# Interface mutations in a minibinder directed at a YtkA-like domain

The binder covers a surface made largely of loops on a YtkA-like domain-containing protein from Pseudomonadota. A glycine-rich loop bearing an isoleucine leads into a helix that presents a leucine and several charged side chains. A second loop contributes alanine, glycines and a tryptophan.

Target sequence: MMKPCNRVFAALALLALAAPGWTQAVVEDAPMLRLECGGIGLEESERMRAEIDMHALTVFFSTTAGGWVTDVETRVDEPLSGQRVEASCGPIGQADVPAPGRYRISASYAGARQEHWVDLVPQGGARLSLRWQE

Starting sequence of the 81-residue minibinder: MYRFRLGGREYEFEDIDEFFQFLWNHFYDLVRERGLSREQAIEVASRIAEKHRAEWRPGRDLSEVYREAYRDYEELVRELQ

In silico complex, binder last:
Amino acid sequence: MMKPCNRVFAALALLALAAPGWTQAVVEDAPMLRLECGGIGLEESERMRAEIDMHALTVFFSTTAGGWVTDVETRVDEPLSGQRVEASCGPIGQADVPAPGRYRISASYAGARQEHWVDLVPQGGARLSLRWQE
Amino acid sequence: MYRFRLGGREYEFEDIDEFFQFLWNHFYDLVRERGLSREQAIEVASRIAEKHRAEWRPGRDLSEVYREAYRDYEELVRELQ
């Protein structure tokens, strides 16, 4: 029985130290949709929950059995403008929008697709909980 | 309202799903601290949260649920190493 000697922990600290807020503040007027996915682990989950009101939308992904889910193919778009962003999300996704409007949230987990229309404003702090049947 | 104490810290949950979301993240962190992969941590956390959520009934002691979940965590990690 062999126990691998792994070291991985330094990478997490480096990711947490990126200065996205400074860069975001400089380019806050960019006209693009953005989607950040994460919420894995207590620290990241607590951070994203604390930042809900700084984003247009926060999406929570779970099952009816109460588990968080990951690997949710998530798409946010505004069909009239043609703007869209996609990512593999879960348990939390956060989106920023460039303007007030009606946006479409598409999410697929384990072959089951959901589609939701939401009225969003920049930094409006909207929340959406998506659940899949186990 | 549910109350739960762990490691000298007290947590409050509005509904029981928040407790199981906490469990998921807690065991994810524990598995990663042992040097196991992100995929392994997701698998262990999901198995634990799903099992104990399915067995949940009102009136159960959250500390007892945690102790059972921790036992399952130790067993699952042992199988991975």
């Amino acid at each position: 029985m062999m126990k691998p000697c792994n070291r991985v922990f330094a990478a997490l600290a480096l990711l947490a130290l990126a200065a996205p807020g400074w860069t975001q503040a400089v380019v806050e007027d960019a006209p693009m949709l953005r989607l950040e996915c994460g919420g894995i682990g207590l620290e990241e989950s607590e951070r994203m929950r604390a930042e809900i009101d700084m984003h247009a939308l926060t999406v929570f992904f779970s099952t009816t059995a109460g588990g968080w889910v990951t690997d949710v193919e998530t798409r946010v778009d505004e069909p009239l403008s043609g703007q869209r962003v996609e990512a593999s999300c879960g348990p939390i996704g956060q989106a920023d929008v460039p303007a007030p409007g009606r946006y479409r949230i598409s999410a697929s987990y384990a072959g089951a697709r959901q589609e939701h229309w939401v009225d969003l404003v920049p930094q409006g702090g909207a929340r959406l909980s998506l659940r899949w049947q186990e | 309202m549910y109350r739960f104490r762990l490691g000298g810290r007290e947590y409050e949950f509005e509904d029981i799903d928040e407790f199981f979301q906490f469990l998921w993240n807690h065991f994810y962190d524990l598995v990663r601290e042992r040097g196991l992969s992100r995929e392994q941590a997701i698998e262990v956390a999901s198995r634990i949260a799903e099992k104990h959520r399915a067995e949940w009934r009102p009136g159960r002691d959250l500390s007892e649920v945690y102790r059972e979940a921790y036992r399952d965590y130790e067993e699952l990690v042992r199988e991975l190493q």

All structures and binding effects here are computed rather than measured, and they may be mistaken. Each variant is made from the running best, initially the starting design, and compared with it. Residues belong to the binder unless assigned to the target.

## 1. N25T+S46F

N25, in helix 1, hydrogen-bonds to the backbone of target G41 and rests against target G41 and L42. S46, in helix 2, grazes target W68. According to the structural model, N25T+S46F greatly decreases binding. No reliable bound structure emerges. The branched threonine or the bulky phenylalanine may crowd the interface, but their effects cannot be separated.

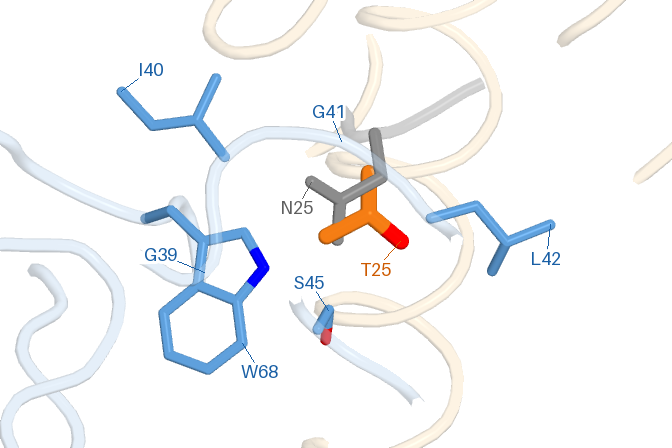
N25T is shown with the old side chain in gray, the new one in orange, and target G39, I40, G41, L42, S45 and W68 in blue. Here and below, any dashes link polar atoms that lie close in one sampled model; only those that persist from model to model count as bonds in the text.

## 2. F22E

F22, in helix 1, lies against target L42. Compared with the running best, F22E is predicted to reduce affinity sharply. The binder's placement becomes uncertain, probably because a carboxylate is a poor substitute for an aromatic ring beside leucine.

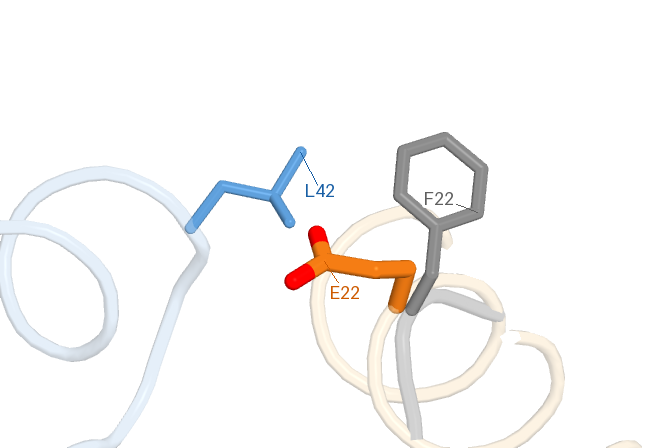
F22E is shown beside target L42, with the variant overlaid on the earlier design's pose.

## 3. I42T

I42, in helix 2, makes only marginal contact with target T70. Carrying I42T, the binder is expected to attach less firmly. The new contacts are unresolved, but the smaller, polar threonine may weaken hydrophobic packing at the interface or within the binder.

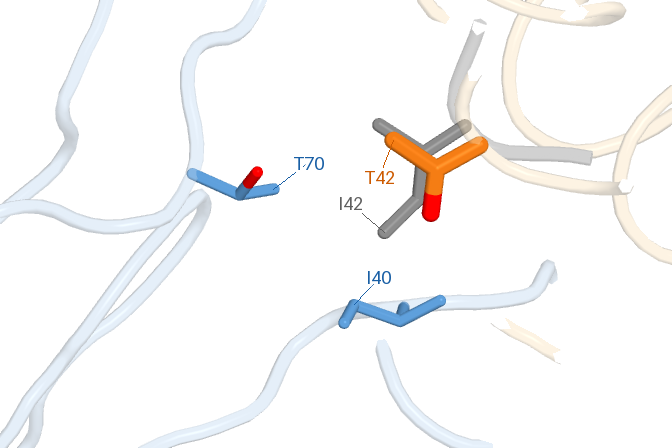
I42T is shown with target I40 and T70.

## 4. N25H+H26Y+E50R

N25 contacts target G41 and L42, and its neighbor H26 brushes target L42. E50, in helix 2, sits near the like charge of target E134. With N25H+H26Y+E50R, predicted binding holds roughly steady, and the variant is not kept.

The binder shifts position. H25 hydrogen-bonds to target W68 and the backbone of target G39 and I40, while nestling among target I40, G41, L42, S45, W68 and P91. Y26 remains marginal, and R50 forms a salt bridge with target E134. These added contacts bring no clear gain, perhaps because the shift has costs of its own.

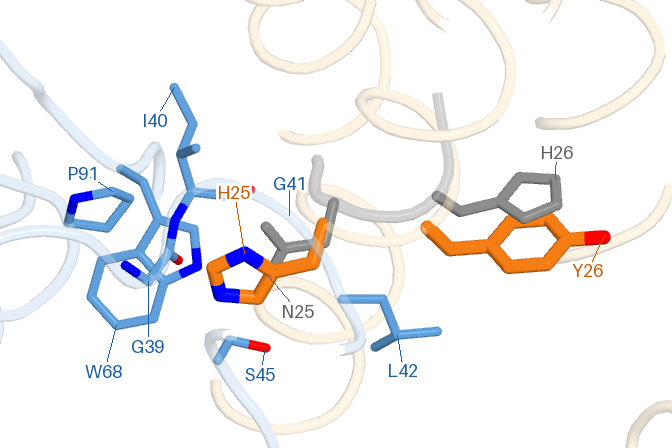
N25H and H26Y are shown with target G39, I40, G41, L42, S45, W68 and P91.

## 5. D29P

D29, in helix 1, hydrogen-bonds to the backbone of target L42. Once D29P is introduced, the modelled interaction weakens greatly, leaving no well-defined complex. Proline cannot make the side-chain hydrogen bond and may also distort the helix.

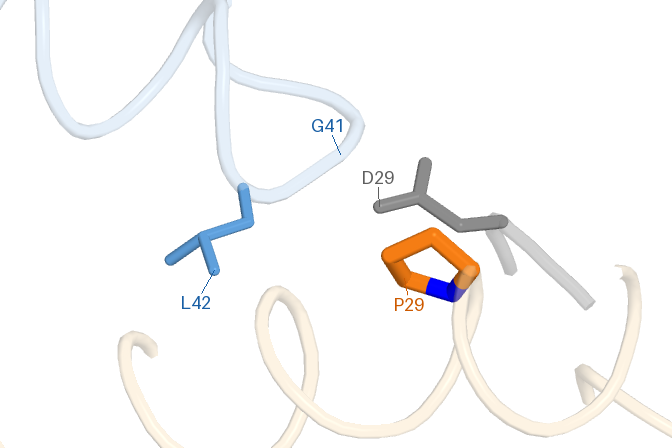
D29P is shown with target G41 and L42.

## 6. Q21I

Q21, in helix 1, hydrogen-bonds to target R49 and leans on target W68. According to the structural model, Q21I decreases binding substantially. The bound arrangement is uncertain. The site probably favors glutamine because it offers both a packing surface and a polar tip, whereas isoleucine offers only the former.

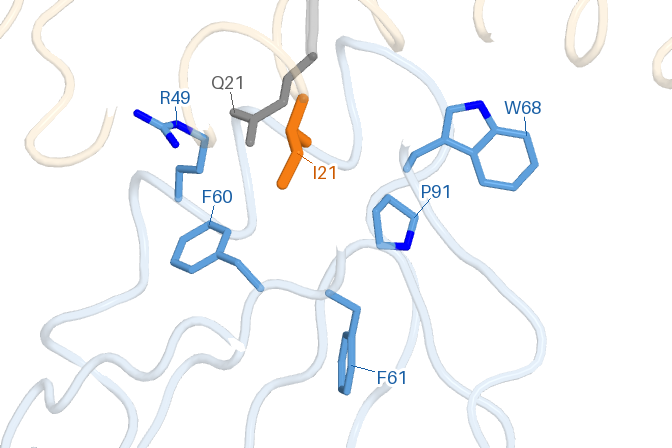
Q21I is shown with target R49, F60, F61, W68 and P91.

## 7. R53E

R53, in helix 2, lightly touches target A65 and G66. Compared with the running best, R53E is predicted to reduce affinity. No dependable contacts can be assigned. A further negative charge may be unwelcome near E50, which already lies close to target E134.

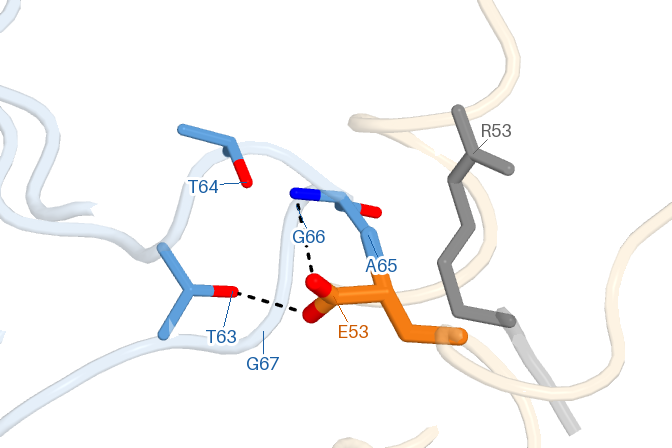
R53E is shown with target residues T63 through G67.

## 8. R9Y+D17Q+R34L

R9, in strand 2, forms a salt bridge with target E46. In helix 1, D17 just reaches target R131, and R34 has no persistent target contact. Carrying R9Y+D17Q+R34L, the binder is expected to attach less firmly. Its orientation is poorly defined. Lost charge pairing at positions 9 and 17 is a plausible cause, although no mutation is tested alone.

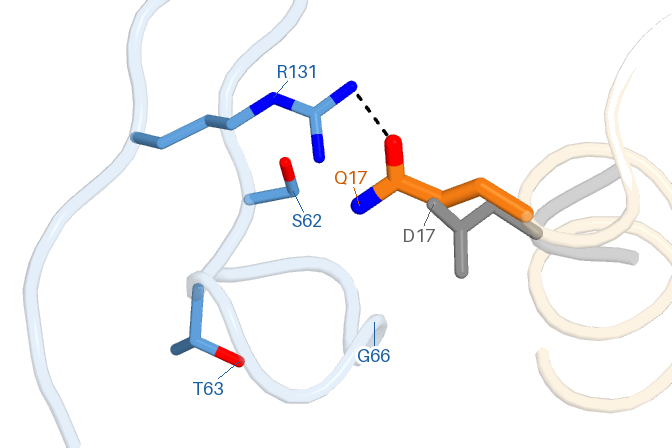
D17Q is shown with target S62, T63, G66 and R131.

## 9. F20W+Y28E+E33D

Of these helix 1 residues, Y28 covers target I40, while F20 and E33 make no lasting target contact. With F20W+Y28E+E33D, predicted binding weakens severely, and the model settles on no clear complex. Placing a charge beside target I40 is a likely cause, though the other mutations could disturb the binder's fold.

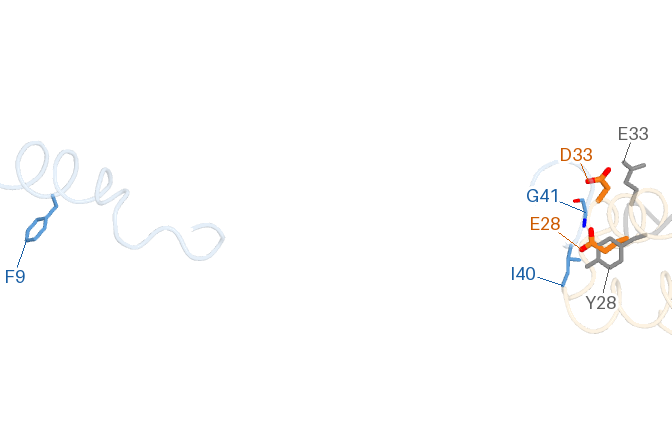
Y28E and E33D are shown with target F9, I40 and G41.

## 10. N25A

The amide of N25 hydrogen-bonds to the backbone of target G41, beside target L42. Once N25A is introduced, the computed interaction weakens. The binder cannot be placed reliably, which suggests that the starting design depends on this polar contact for positioning.

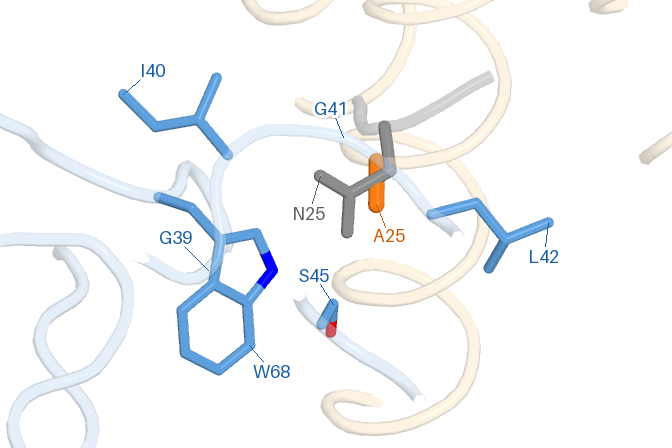
N25A is shown with target G39, I40, G41, L42, S45 and W68.

## 11. E33H+R38L

E33, in helix 1, has no regular target partner, and R38, in helix 2, skims target I40. According to the structural model, E33H+R38L greatly decreases binding. No trustworthy complex results, and the sparse original contacts do not explain so large a loss.

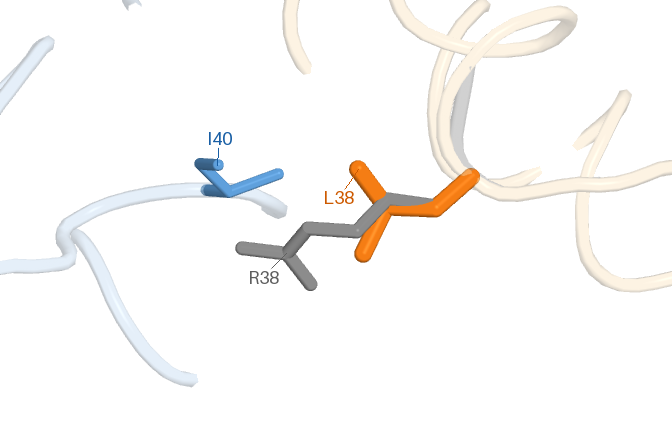
R38L is shown near target I40, with the variant superimposed on the earlier design's pose.

## 12. R38I

Here R38, with its glancing contact to target I40, changes alone. Compared with the running best, R38I is predicted to reduce affinity. The new contacts are uncertain. Together with variant 11, this suggests that the position prefers a long, charged side chain to a hydrophobic one. The starting design remains the running best.

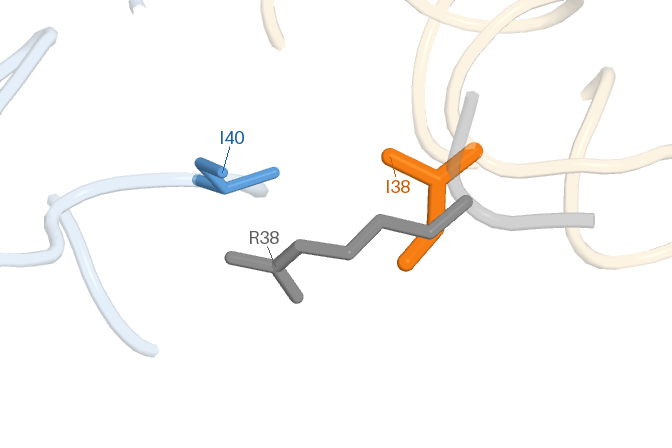
R38I is shown near target I40.

## 13. Y11R+E50I+R53L

Y11, in strand 2, makes no consistent target contact. In helix 2, E50 lies near target E134, and R53 grazes target A65 and G66. Carrying Y11R+E50I+R53L, the binder is expected to attach more firmly, and this variant becomes the running best.

R11 forms a salt bridge with target E46, I50 rests on target G67, and L53 meets target G66. W24 loses its contact with target T70. The gain may reflect the added charge pair, relief of repulsion, nonpolar coverage of the glycine loop, or some combination.

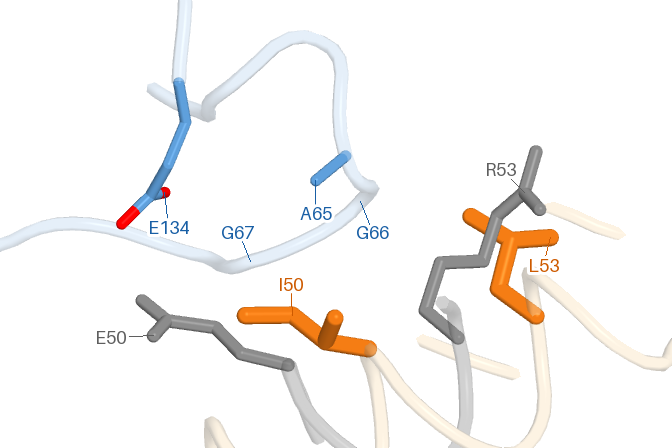
E50I and R53L are shown with target A65, G66, G67 and E134.

## 14. D29I

In the running best, D29 lies against target G41 and hydrogen-bonds to the backbone of target L42. With D29I, predicted binding weakens sharply, and the bound geometry is unresolved. Since isoleucine and proline both fare badly, loss of the hydrogen bond is a likelier shared cause than helix distortion.

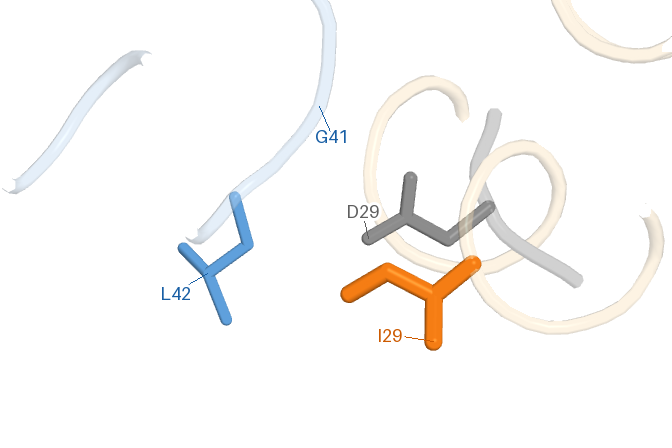
D29I is shown with target G41 and L42.

## 15. N25A

N25 now hydrogen-bonds to target S45 as well as the backbone of target G41, and it still contacts target L42. Once N25A is introduced, the modelled interaction strengthens, and the mutation is carried forward.

A25 gives up the hydrogen bonds but stays against target G41 and L42, while I42 gains contact with target I40. The same mutation is unfavorable in variant 10, so its effect depends on the background. With Y11R+E50I+R53L supporting the complex elsewhere, a small side chain may permit a closer fit.

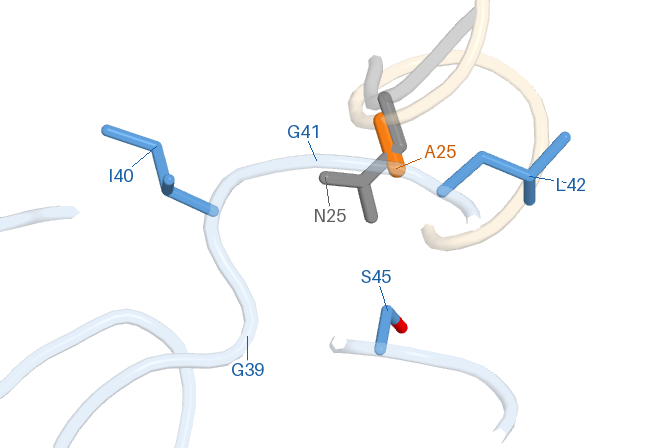
N25A is shown with target G39, I40, G41, L42 and S45.

## 16. Q21I+A25N+I42T

Q21 engages target R49 and W68, A25 abuts target G41 and L42, and I42 contacts target I40. According to the structural model, Q21I+A25N+I42T decreases binding substantially. No clear binding mode remains. The individual shares are unknown, but Q21I and I42T are each unfavorable in the starting design, and A25N reverses the preceding gain.

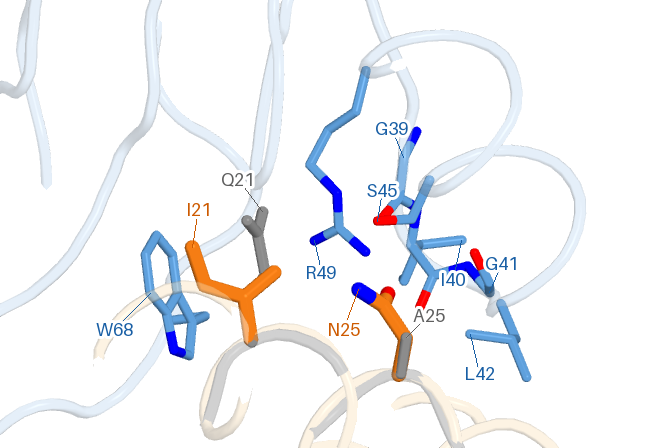
Q21I and A25N are overlaid on the earlier design's pose, with target residues including G41, L42, S45, R49 and W68.

## 17. L53M

In the running best, L53 only brushes target A65 and G66. L53M is predicted to reduce affinity and is not kept. M53 settles against target G66, but I50 loses a contact it has with target A65. That trade, perhaps together with methionine's greater flexibility, may account for the decline.

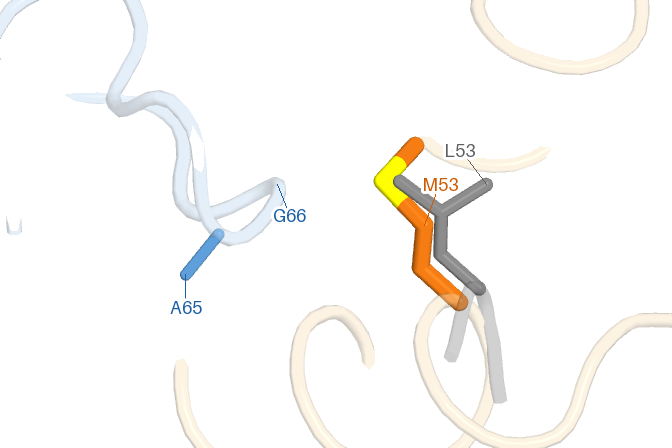
L53M is shown with target A65 and G66.

## 18. A25S+L53Y

A25 sits against target G41 and L42, while L53 has slight contact with target A65 and G66. Carrying A25S+L53Y, the binder is expected to attach more firmly, and both mutations enter the running best.

S25 retains the packing and adds a hydrogen bond to the backbone of target I40. Y53 lies against target A65 and G66. Serine plausibly supplies a polar contact with little bulk, and a flat ring suits a loop of very small residues. Either or both could produce the gain.

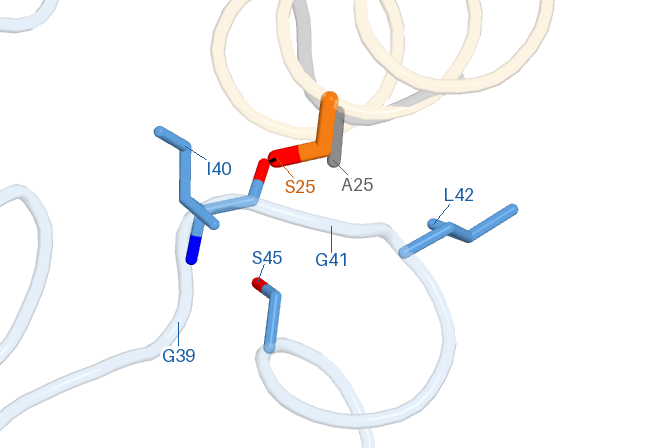
A25S is shown with target G39, I40, G41, L42 and S45.

## 19. H26L

H26, in helix 1, makes a glancing contact with target L42. With H26L, predicted binding improves, and the mutation is kept. L26 is just as peripheral, so the contacts do not explain the gain. Leucine's stronger preference for helices may contribute.

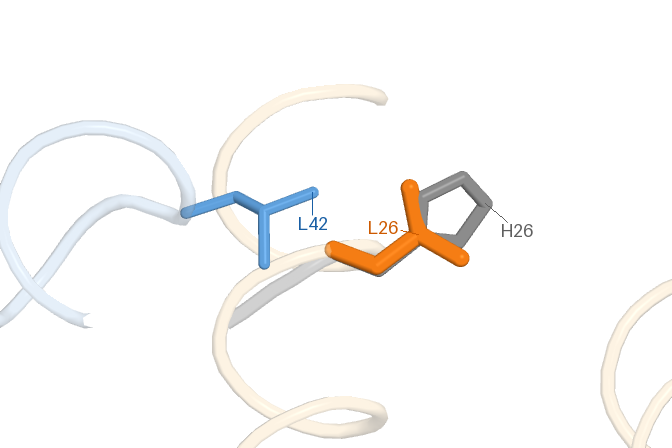
H26L is shown with target L42.

## Final design

Variant 19 is the best overall, with predicted binding far better than that of the starting design. It carries Y11R+N25S+H26L+E50I+R53Y, and its interface is modelled with confidence.

Final sequence: MYRFRLGGREREFEDIDEFFQFLWSLFYDLVRERGLSREQAIEVASRIAIKHYAEWRPGRDLSEVYREAYRDYEELVRELQ

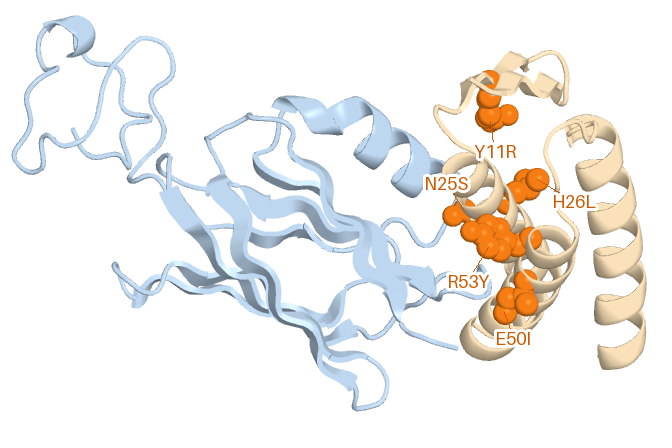
The final complex is shown with the target in pale blue, the binder in pale orange, and side chains that differ from the start as orange spheres.

## What the predictions favor against this target

Helix 1 carries the center of the interface. The predictions favor aromatic residues over the target's hydrophobic side chains: F22 on target L42, Y28 on target I40, and W24, which is never mutated, on target I40, W68 and P91. Polar anchors lie among them, with Q21 bonding to target R49 and D29 to the backbone of target L42. Position 25 favors a small residue, alanine or serine, although alanine helps only after positions 11, 50 and 53 have changed.

In helix 2, the favored design places hydrophobic I42 against target I40 and uncharged I50 and Y53 over the target loop from A65 to G67. Complementary charges surround this core. R9 and R11 pair with target E46, E14 with target R127, D17 with target R131, E18 with target R49, and R38 with target D71, though most of these pairs are not tested individually.

The predictions disfavor nonpolar replacements for Q21, D29 or R38, glutamate at position 22 or 53 and probably 28, threonine at position 42, and methionine in place of leucine at position 53. They also caution against choosing by contacts alone, since a variant can gain hydrogen bonds without improving or lose them and fare better.